Side-chain edits in a minibinder against a Crinkler effector N-terminal domain protein

A loop tyrosine marks the site on this target, a Crinkler effector protein N-terminal domain-containing protein from Mortierellaceae, offering both a ring for packing and a hydroxyl for hydrogen bonding. A 94-residue minibinder meets it and the nearby target strands mainly through strands of its own. All structures and outcomes here are computed, and none comes from a binding measurement.

Target sequence: METPTPQGSLSLFAVINGKKVNQAITIDIQMSRTISDLRDVIKVQFPLDLHYDDCKHLHNIPAGQMTLWRAVLPHPDHWPGLKGMGDETVTLDKCKTKVKLGLDELVCDVFTRENYSPKGGMMFVVFEFDI

Starting binder sequence: MSLKELLKAEEGTATFTKPLPPDNEISEVIVTISKLGDVLNIALRDKKTKKSLAIAPFDIETGEEYIVLPAKKDKEAIGKAMEEVIEEIRELLQ

Predicted starting complex, target first:
Amino acid sequence: METPTPQGSLSLFAVINGKKVNQAITIDIQMSRTISDLRDVIKVQFPLDLHYDDCKHLHNIPAGQMTLWRAVLPHPDHWPGLKGMGDETVTLDKCKTKVKLGLDELVCDVFTRENYSPKGGMMFVVFEFDI
Amino acid sequence: MSLKELLKAEEGTATFTKPLPPDNEISEVIVTISKLGDVLNIALRDKKTKKSLAIAPFDIETGEEYIVLPAKKDKEAIGKAMEEVIEEIRELLQ
């Protein structure tokens, strides 16, 4: 019945291009899933978390109009511990690296040990809508 | 799996519940820690609503981390809860 999957799940941080870092959400996804599946999970999840006036108009845009990026956001300042940070606006133009994700790619091929390091910044899924 | 087991593994996820002090609107958070290589993604969610409250990527090799607080209420308690999780990780890595 239960076949143990050695690990199956990864928690990713997702944020809307042009919105603030503190509007990021957590997305759980199985590593064997496609980026198309990740897009669909984000589409379902983000309206539940992000119901501010500046996000509500995005709730009705279909998943087919969403584009996902693996992006590294710059560190604001080097500091350990608690700060009330996150009011910086995420824009893909400001990211240290960014890679547009293809829908057929697997999560495990996109988020690898080699590219999943916050050493120059924070790695996020940045998503945006074709309007 | 436990946090101790997660830190020894190449990859995986640990999940547990952490109470907040009683004078907060949120009484408990779910802590999810996802590991891939040297990176931990640490997330706190409201146990009741499942809303994202805090996120922190943590680099095991360098010890660098960055805390983001999407929470709109109980921010001080949630931030402290995240700091406590990070400190536990640091102690287990010693």
């Amino acid at each position: 019945m239960e076949t143990p999957t050695p690990q199956g799940s990864l928690s990713l941080f997702a944020v809307i291009n042009g919105k603030k870092v503190n509007q990021a959400i957590t997305i759980d996804i199985q590593m064997s899933r496609t980026i198309s599946d990740l897009r669909d999970v984000i589409k379902v999840q983000f309206p539940l978390d992000l119901h501010y006036d500046d996000c509500k108009h995005l709730h009705n845009i279909p998943a087919g109009q969403m584009t996902l990026w693996r992006a590294v956001l710059p560190h604001p300042d080097h500091w350990p511990g608690l700060k009330g940070m996150g009011d910086e606006t995420v824009t893909l133009d400001k990211c240290k690296t960014k890679v547009k994700l293809g829908l057929d790619e697997l999560v495990c091929d996109v988020f690898t040990r080699e590219n999943y390091s916050p050493k120059g910044g924070m790695m996020f899924v940045v998503f945006e809508f074709d309007i | 799996m436990s946090l101790k087991e997660l830190l020894k593994a190449e990859e995986g996820t640990a999940t547990f519940t952490k109470p907040l002090p009683p004078d907060n609107e949120i009484s408990e958070v779910i802590v999810t820690i996802s590991k891939l290589g040297d990176v931990l993604n640490i997330a706190l969610r409201d146990k009741k609503t499942k809303k994202s409250l805090a996120i922190a990527p943590f680099d095991i090799e360098t010890g660098e981390e960055y805390i983001v607080l999407p929470a709109k209420k109980d921010k001080e308690a949630i931030g402290k809860a995240m700091e406590e999780v990070i400190e536990e990780i640091r102690e287990l890595l010693q």

Each mutant is made from, and compared with, the baseline, meaning the best design so far, which at first is the starting binder.

The predicted affinity conferred by N41R trails that of the baseline by a wide margin. On the binder's third strand, N41 hydrogen-bonds to target Y116 and the S11 backbone while resting against F13. Arginine still touches F13 but bonds to the backbone of target Y116 and M123 instead. The long, charged chain probably suits this spot less well than a short amide, and N41 stays.

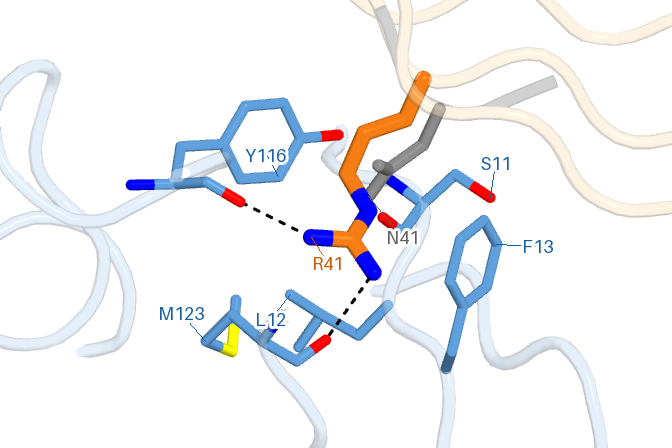
Binder edit N41R, with the old side chain in gray, the new one in orange, and target S11, L12, F13, Y116 and M123 in blue. In every panel, a dashed line is a polar contact in that particular model; the discussion ignores those that don't recur across predictions.

With E11N on the binder, predicted binding is essentially flat against the baseline. The first-strand glutamate only grazes target Q7 and M31, whereas asparagine settles against M31. The closer contact brings no evident benefit, and the edit is not kept.

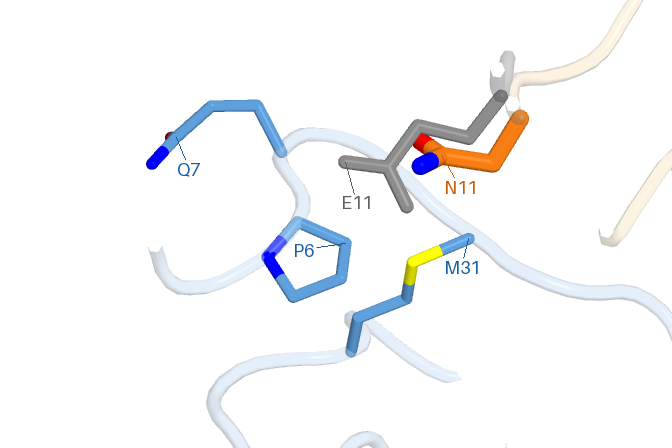
Binder edit E11N beside target P6, Q7 and M31.

For binding to the target, T32M+I55G is predicted to be harmful. On the binder's second strand, methionine replaces a faint contact with target S11 by packing against D28. On the fourth, glycine gives up most of the contact that I55 makes with target F13. Uncovering that aromatic ring is a plausible cost, though the edits are not tested separately. Both are dropped.

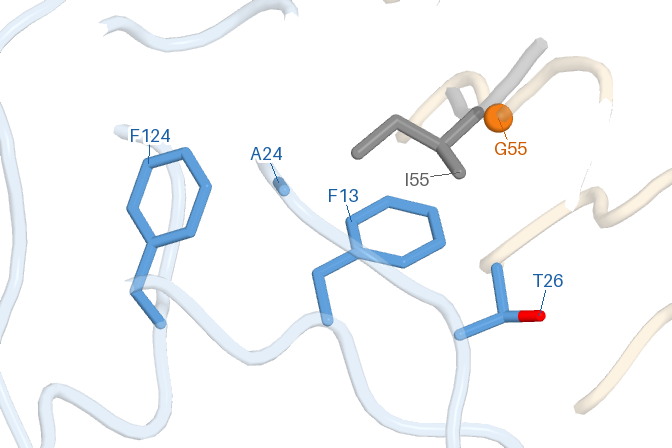
Binder edit I55G with target F13, A24, T26 and F124.

The model suggests that S27G+P70L leaves affinity for the target higher than before. Both edits lie in binder loops. Position 27 has no lasting target contact in either form, while leucine at 70 lies against target N22 and A24, which proline only skims. The added packing may help, but so may a more flexible loop at 27. The pair becomes the baseline.

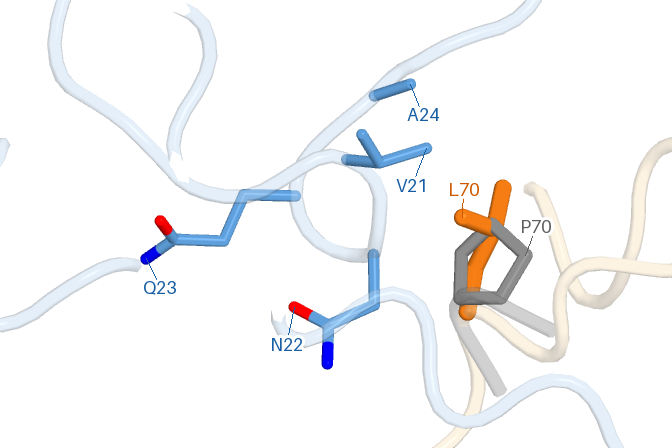
Binder edit P70L with target V21, N22, Q23 and A24.

The computed affinity with A56I roughly equals that of the baseline. Alanine and isoleucine alike only brush target F13 from the fourth strand. Elsewhere, binder E11 gains contact with target M31 and T112, while binder E10 loses its salt bridge to R113 and binder L36 and V39 leave Y116. These changes may offset one another, and A56 is retained.

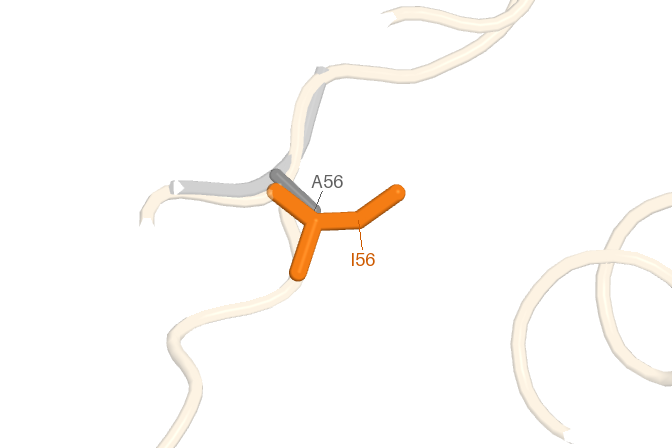
Binder edit A56I, with no target residue near enough to draw.

P57S+E64K on the binder moves predicted binding up from the baseline. Fourth-strand P57 rests on target F13 and M122; serine keeps the M122 contact and adds a hydrogen bond to the G121 backbone, which proline cannot donate. On the fifth strand, lysine gives up the hydrogen bond and packing between E64 and target H75, and binder Y66 now meets that histidine. Either edit could be responsible, and both are carried forward.

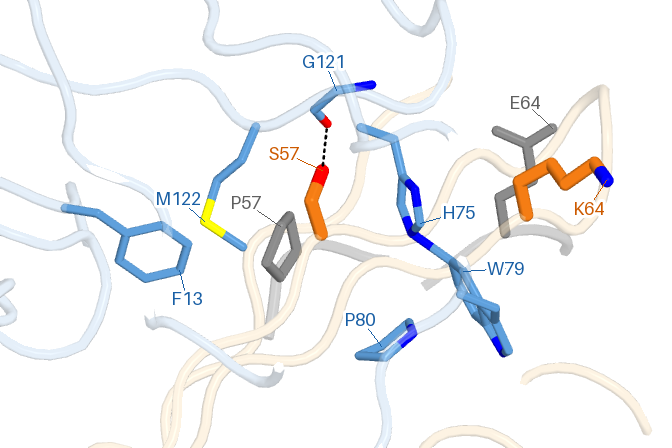
Binder edits P57S+E64K with target F13, H75, G121 and M122.

For target binding, S57P+E65D is computed to be detrimental. Restored proline regains target F13 but forfeits the bond to the G121 backbone, and the shorter acid at fifth-strand position 65 loses marginal contact with target H75 and W79. Because binder K64 remains, the result hints that serine contributes to the preceding gain, although E65D clouds the comparison. The baseline stands.

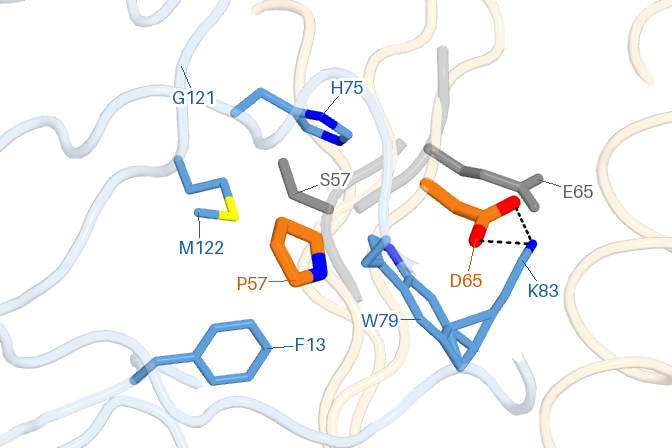
Binder edits S57P+E65D with target F13, H75, W79, G121 and M122.

The model suggests that S52T leaves affinity lower than before. In this binder loop, serine and threonine both hydrogen-bond to the backbone and side chain of target T26, so the local contacts do not explain the drop. Farther off, binder Y66 parts from target P76 and binder K72 from target Y52. Serine is kept.

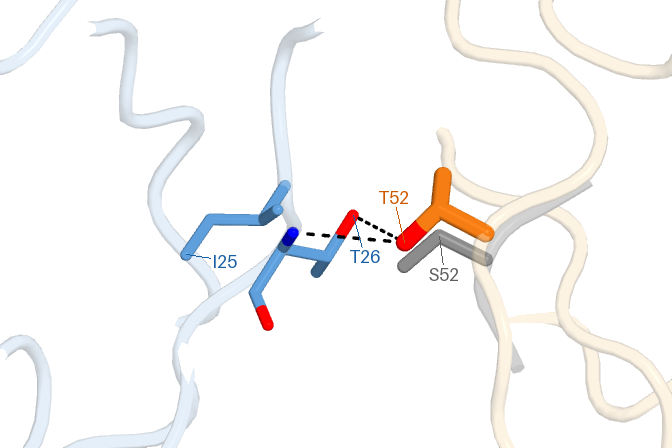
Binder edit S52T next to target I25 and T26.

The affinity expected from L36Y+N41L falls short of the baseline's. Second-strand L36 touches target L10, F111 and Y116; tyrosine loses Y116, reaches L12, P118 and M123, and bonds to the S11 backbone. Leucine at 41 meets target F13 and M123 but cannot reproduce the asparagine's hydrogen bonds to S11 and Y116. The extra nonpolar contact apparently fails to repay the retreat from Y116, and neither edit is adopted.

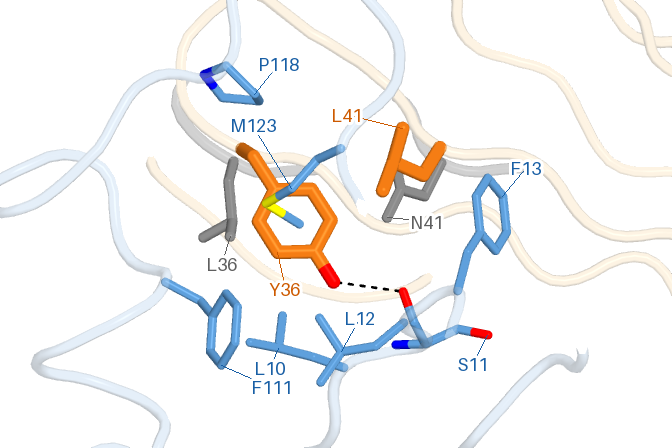
Binder edits L36Y+N41L among target L10, S11, L12, F13, F111, P118 and M123.

With L70Y on the binder, predicted binding is far below the baseline. Tyrosine stays against target N22 but exchanges packing on A24 for a hydrogen bond to its backbone. Binder Y66 gains target W79, and binder I67 gains L82 and K83. Meanwhile, binder S52 loses its bond to the T26 backbone, and binder I55 and K72 lose target F124 and Y52, respectively. The bulky ring seems to fit only by disturbing other contacts, so leucine remains.

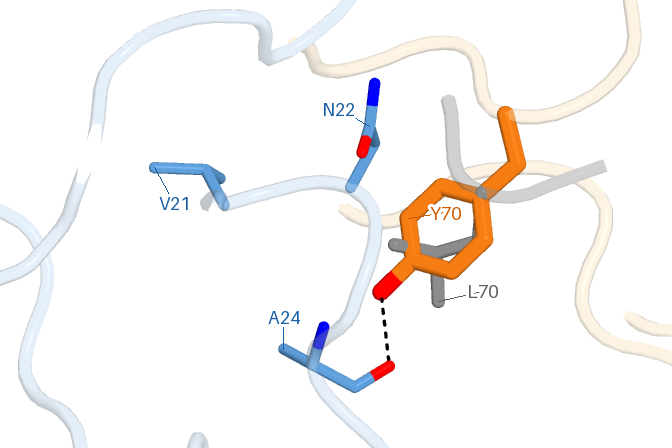
Binder edit L70Y with target V21, N22 and A24.

For binding to the target, E10W+T32S is predicted to be largely inconsequential. Tryptophan in the binder loop abandons the salt bridge to target R113 and finds no stable partner, while serine at 32, like threonine, hardly reaches target S11. Binder Y66 also loses target P76 and M122. The salt bridge thus appears dispensable in this setting. The baseline is unchanged.

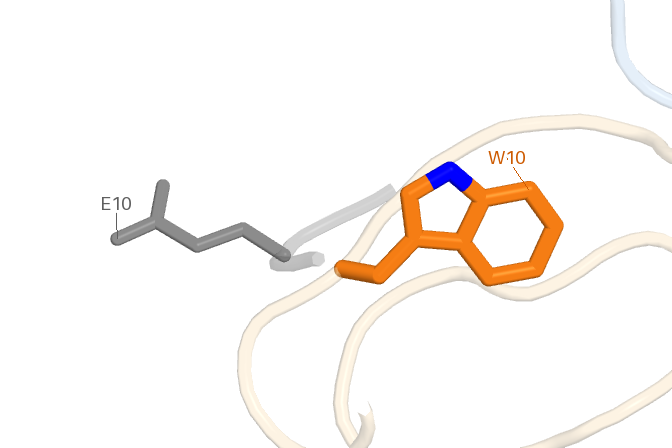
Binder edit E10W, with the old binder overlaid on the new pose and no target residue close enough to draw.

The model suggests that V39G raises affinity for the target. Third-strand valine lies against target Y116 and P118, whereas glycine has only glancing contact with Y116 and S117. With the side chain gone, binder S34 hydrogen-bonds to Y116, and binder D59 bonds to and packs against S117. Removing the branched group probably lets this target loop settle against polar partners. This mutant becomes the baseline.

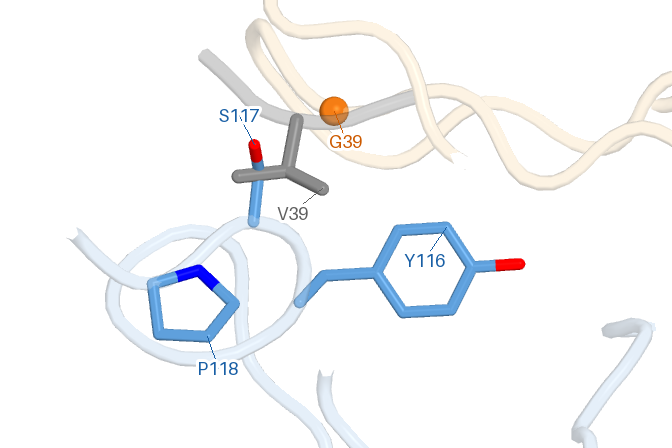
Binder edit V39G beside target Y116, S117 and P118.

The modelled affinity conferred by Y66F+L69F about matches that of the baseline. On the fifth strand, F66 keeps the tyrosine's contacts with target H75, G121 and M122 and adds L73, P76 and L82. F69 meets target G84, where leucine only skirts N22, L82 and M85. Binder D59 and E61 gain salt bridges to target K119, but binder S52 loses the T26 backbone and binder I55 loses F124. Gains and losses may cancel, and the pair is set aside.

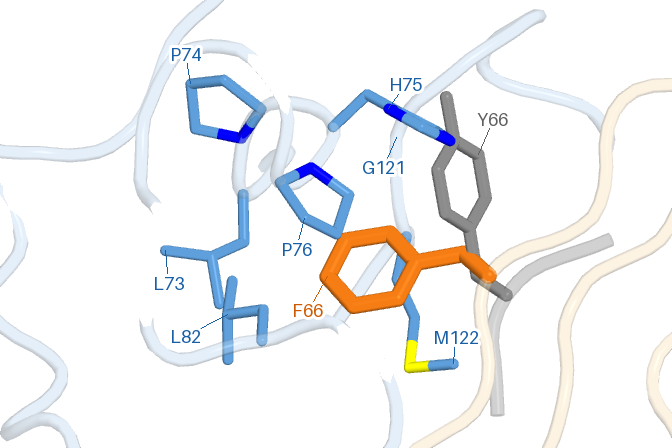
Binder edit Y66F with target L73, H75, P76, L82, G121 and M122.

E11Y+G37S on the binder takes predicted binding down from the baseline. Tyrosine at 11 turns a faint contact with target M31 into packing on P6, M31 and T112, while loop position 37 stays on the fringe of target R113. The pose shifts, breaking the link from binder S34 to Y116, along with those from binder L36 to T112 and E10 to R113. The displacement may outweigh the new packing, and both edits are discarded.

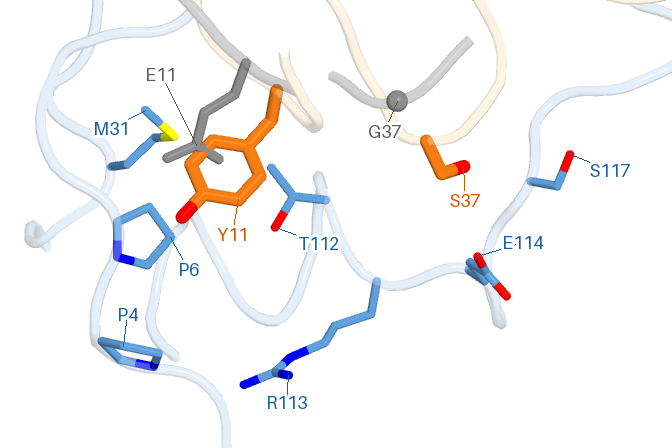
Binder edits E11Y+G37S with target P6, M31, T112, R113 and E114.

For target binding, A56S+K80Q is computed to make little difference. Position 56 remains at the margin of target F13 and M122, and position 80, on the binder's second helix, has no persistent target contact before or after. Binder D59 swaps its hydrogen bond to target S117 for a salt bridge to K119. Neither edit is retained.

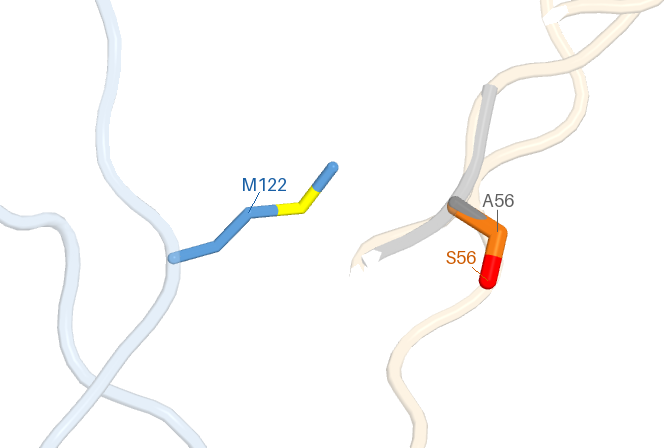
Binder edit A56S near target M122.

The model suggests that E65D+L70P leaves affinity about where it was. Aspartate just reaches target H78, where glutamate has no regular partner, and proline surrenders the leucine's packing on N22 and A24. Among other shifts, binder K51 picks up target D49 and L50, and binder S52 gains I25 while losing a bond to T26. Such rearrangement may compensate, but it cautions against crediting L70 alone for the earlier gain. The baseline holds.

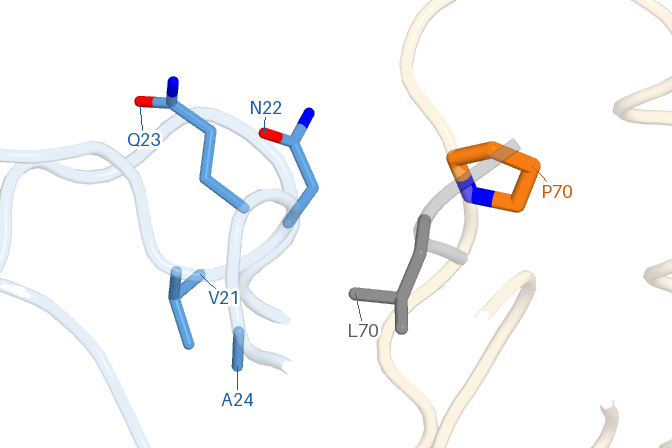
Binder edit L70P with target V21, N22, Q23 and A24.

The predicted affinity with S57Q+Y66E is on a par with the baseline's. Glutamine keeps the serine's contact with target M122 and adds a hydrogen bond to the Y116 backbone. Glutamate preserves the tyrosine's packing on target H75, G121 and M122 and also bonds to H75. Binder D38, D59 and E61 form salt bridges to target K119, perhaps too exposed to water to add much. The edits are not carried forward.

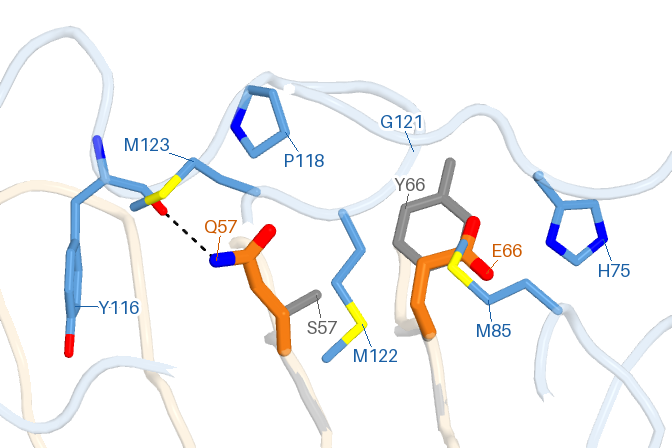
Binder edits S57Q+Y66E with target H75, Y116, G121 and M122.

With L36F+D59L on the binder, expected binding is down against the baseline. Phenylalanine keeps target L10 but trades T112, R113 and Y116 for L12, F111 and M123. Leucine on the fourth strand cannot replace the hydrogen bond from D59 to target S117 and scarcely reaches P118, G120 and G121. Binder S34 also loses its bond to Y116, and binder N41 its packing there. A looser hold on this target loop is the likely cost, and the pair is rejected.

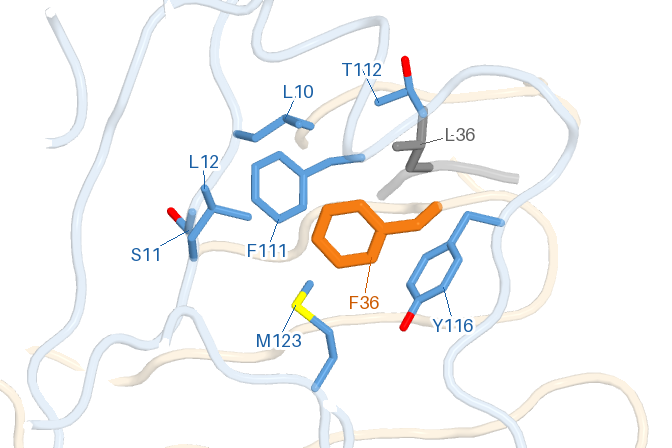
Binder edit L36F with target L10, L12, F111, T112, Y116 and M123.

The best design overall is the baseline established by V39G, which carries S27G+V39G+P57S+E64K+P70L. Its predicted binding is far better than that of the starting binder, and its interface is modelled with confidence.

Final binder sequence: MSLKELLKAEEGTATFTKPLPPDNEIGEVIVTISKLGDGLNIALRDKKTKKSLAIASFDIETGKEYIVLLAKKDKEAIGKAMEEVIEEIRELLQ

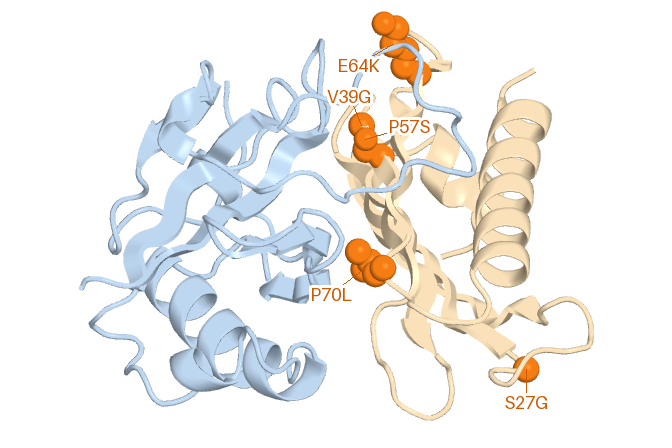
The whole final complex, with the target in pale blue, the binder in pale orange, and side chains that differ from the start as orange spheres.

The predictions favor a binder that meets target Y116 and the S11 backbone with compact polar side chains, S34 and N41, supported by leucine at 36. Glycine at binder position 39, the only improvement traced to a single edit, appears to make room for that target loop and lets binder D59 reach S117. Nonpolar I55 covers target F13, M122 and F124, while binder R45 and S52 hold T26, and R45 pairs with D28.

Binder position 57 seems to suit a polar residue, serine or glutamine, although the evidence comes from paired edits. Position 66 packs against target H75, G121 and M122 whether aromatic or acidic, and position 70 accommodates leucine or, in one pairing, proline. The predictions disfavor arginine at 41 and tyrosine at 70 most strongly, and also threonine at 52. With less certainty, they argue against aromatic rings at 36, leucine at 41 or 59, and removal of the side chain at 55. Extra packing at binder position 11 and new salt bridges to target K119 come with no predicted gain, so a close, uncrowded fit around target Y116 appears to matter more than a larger interface.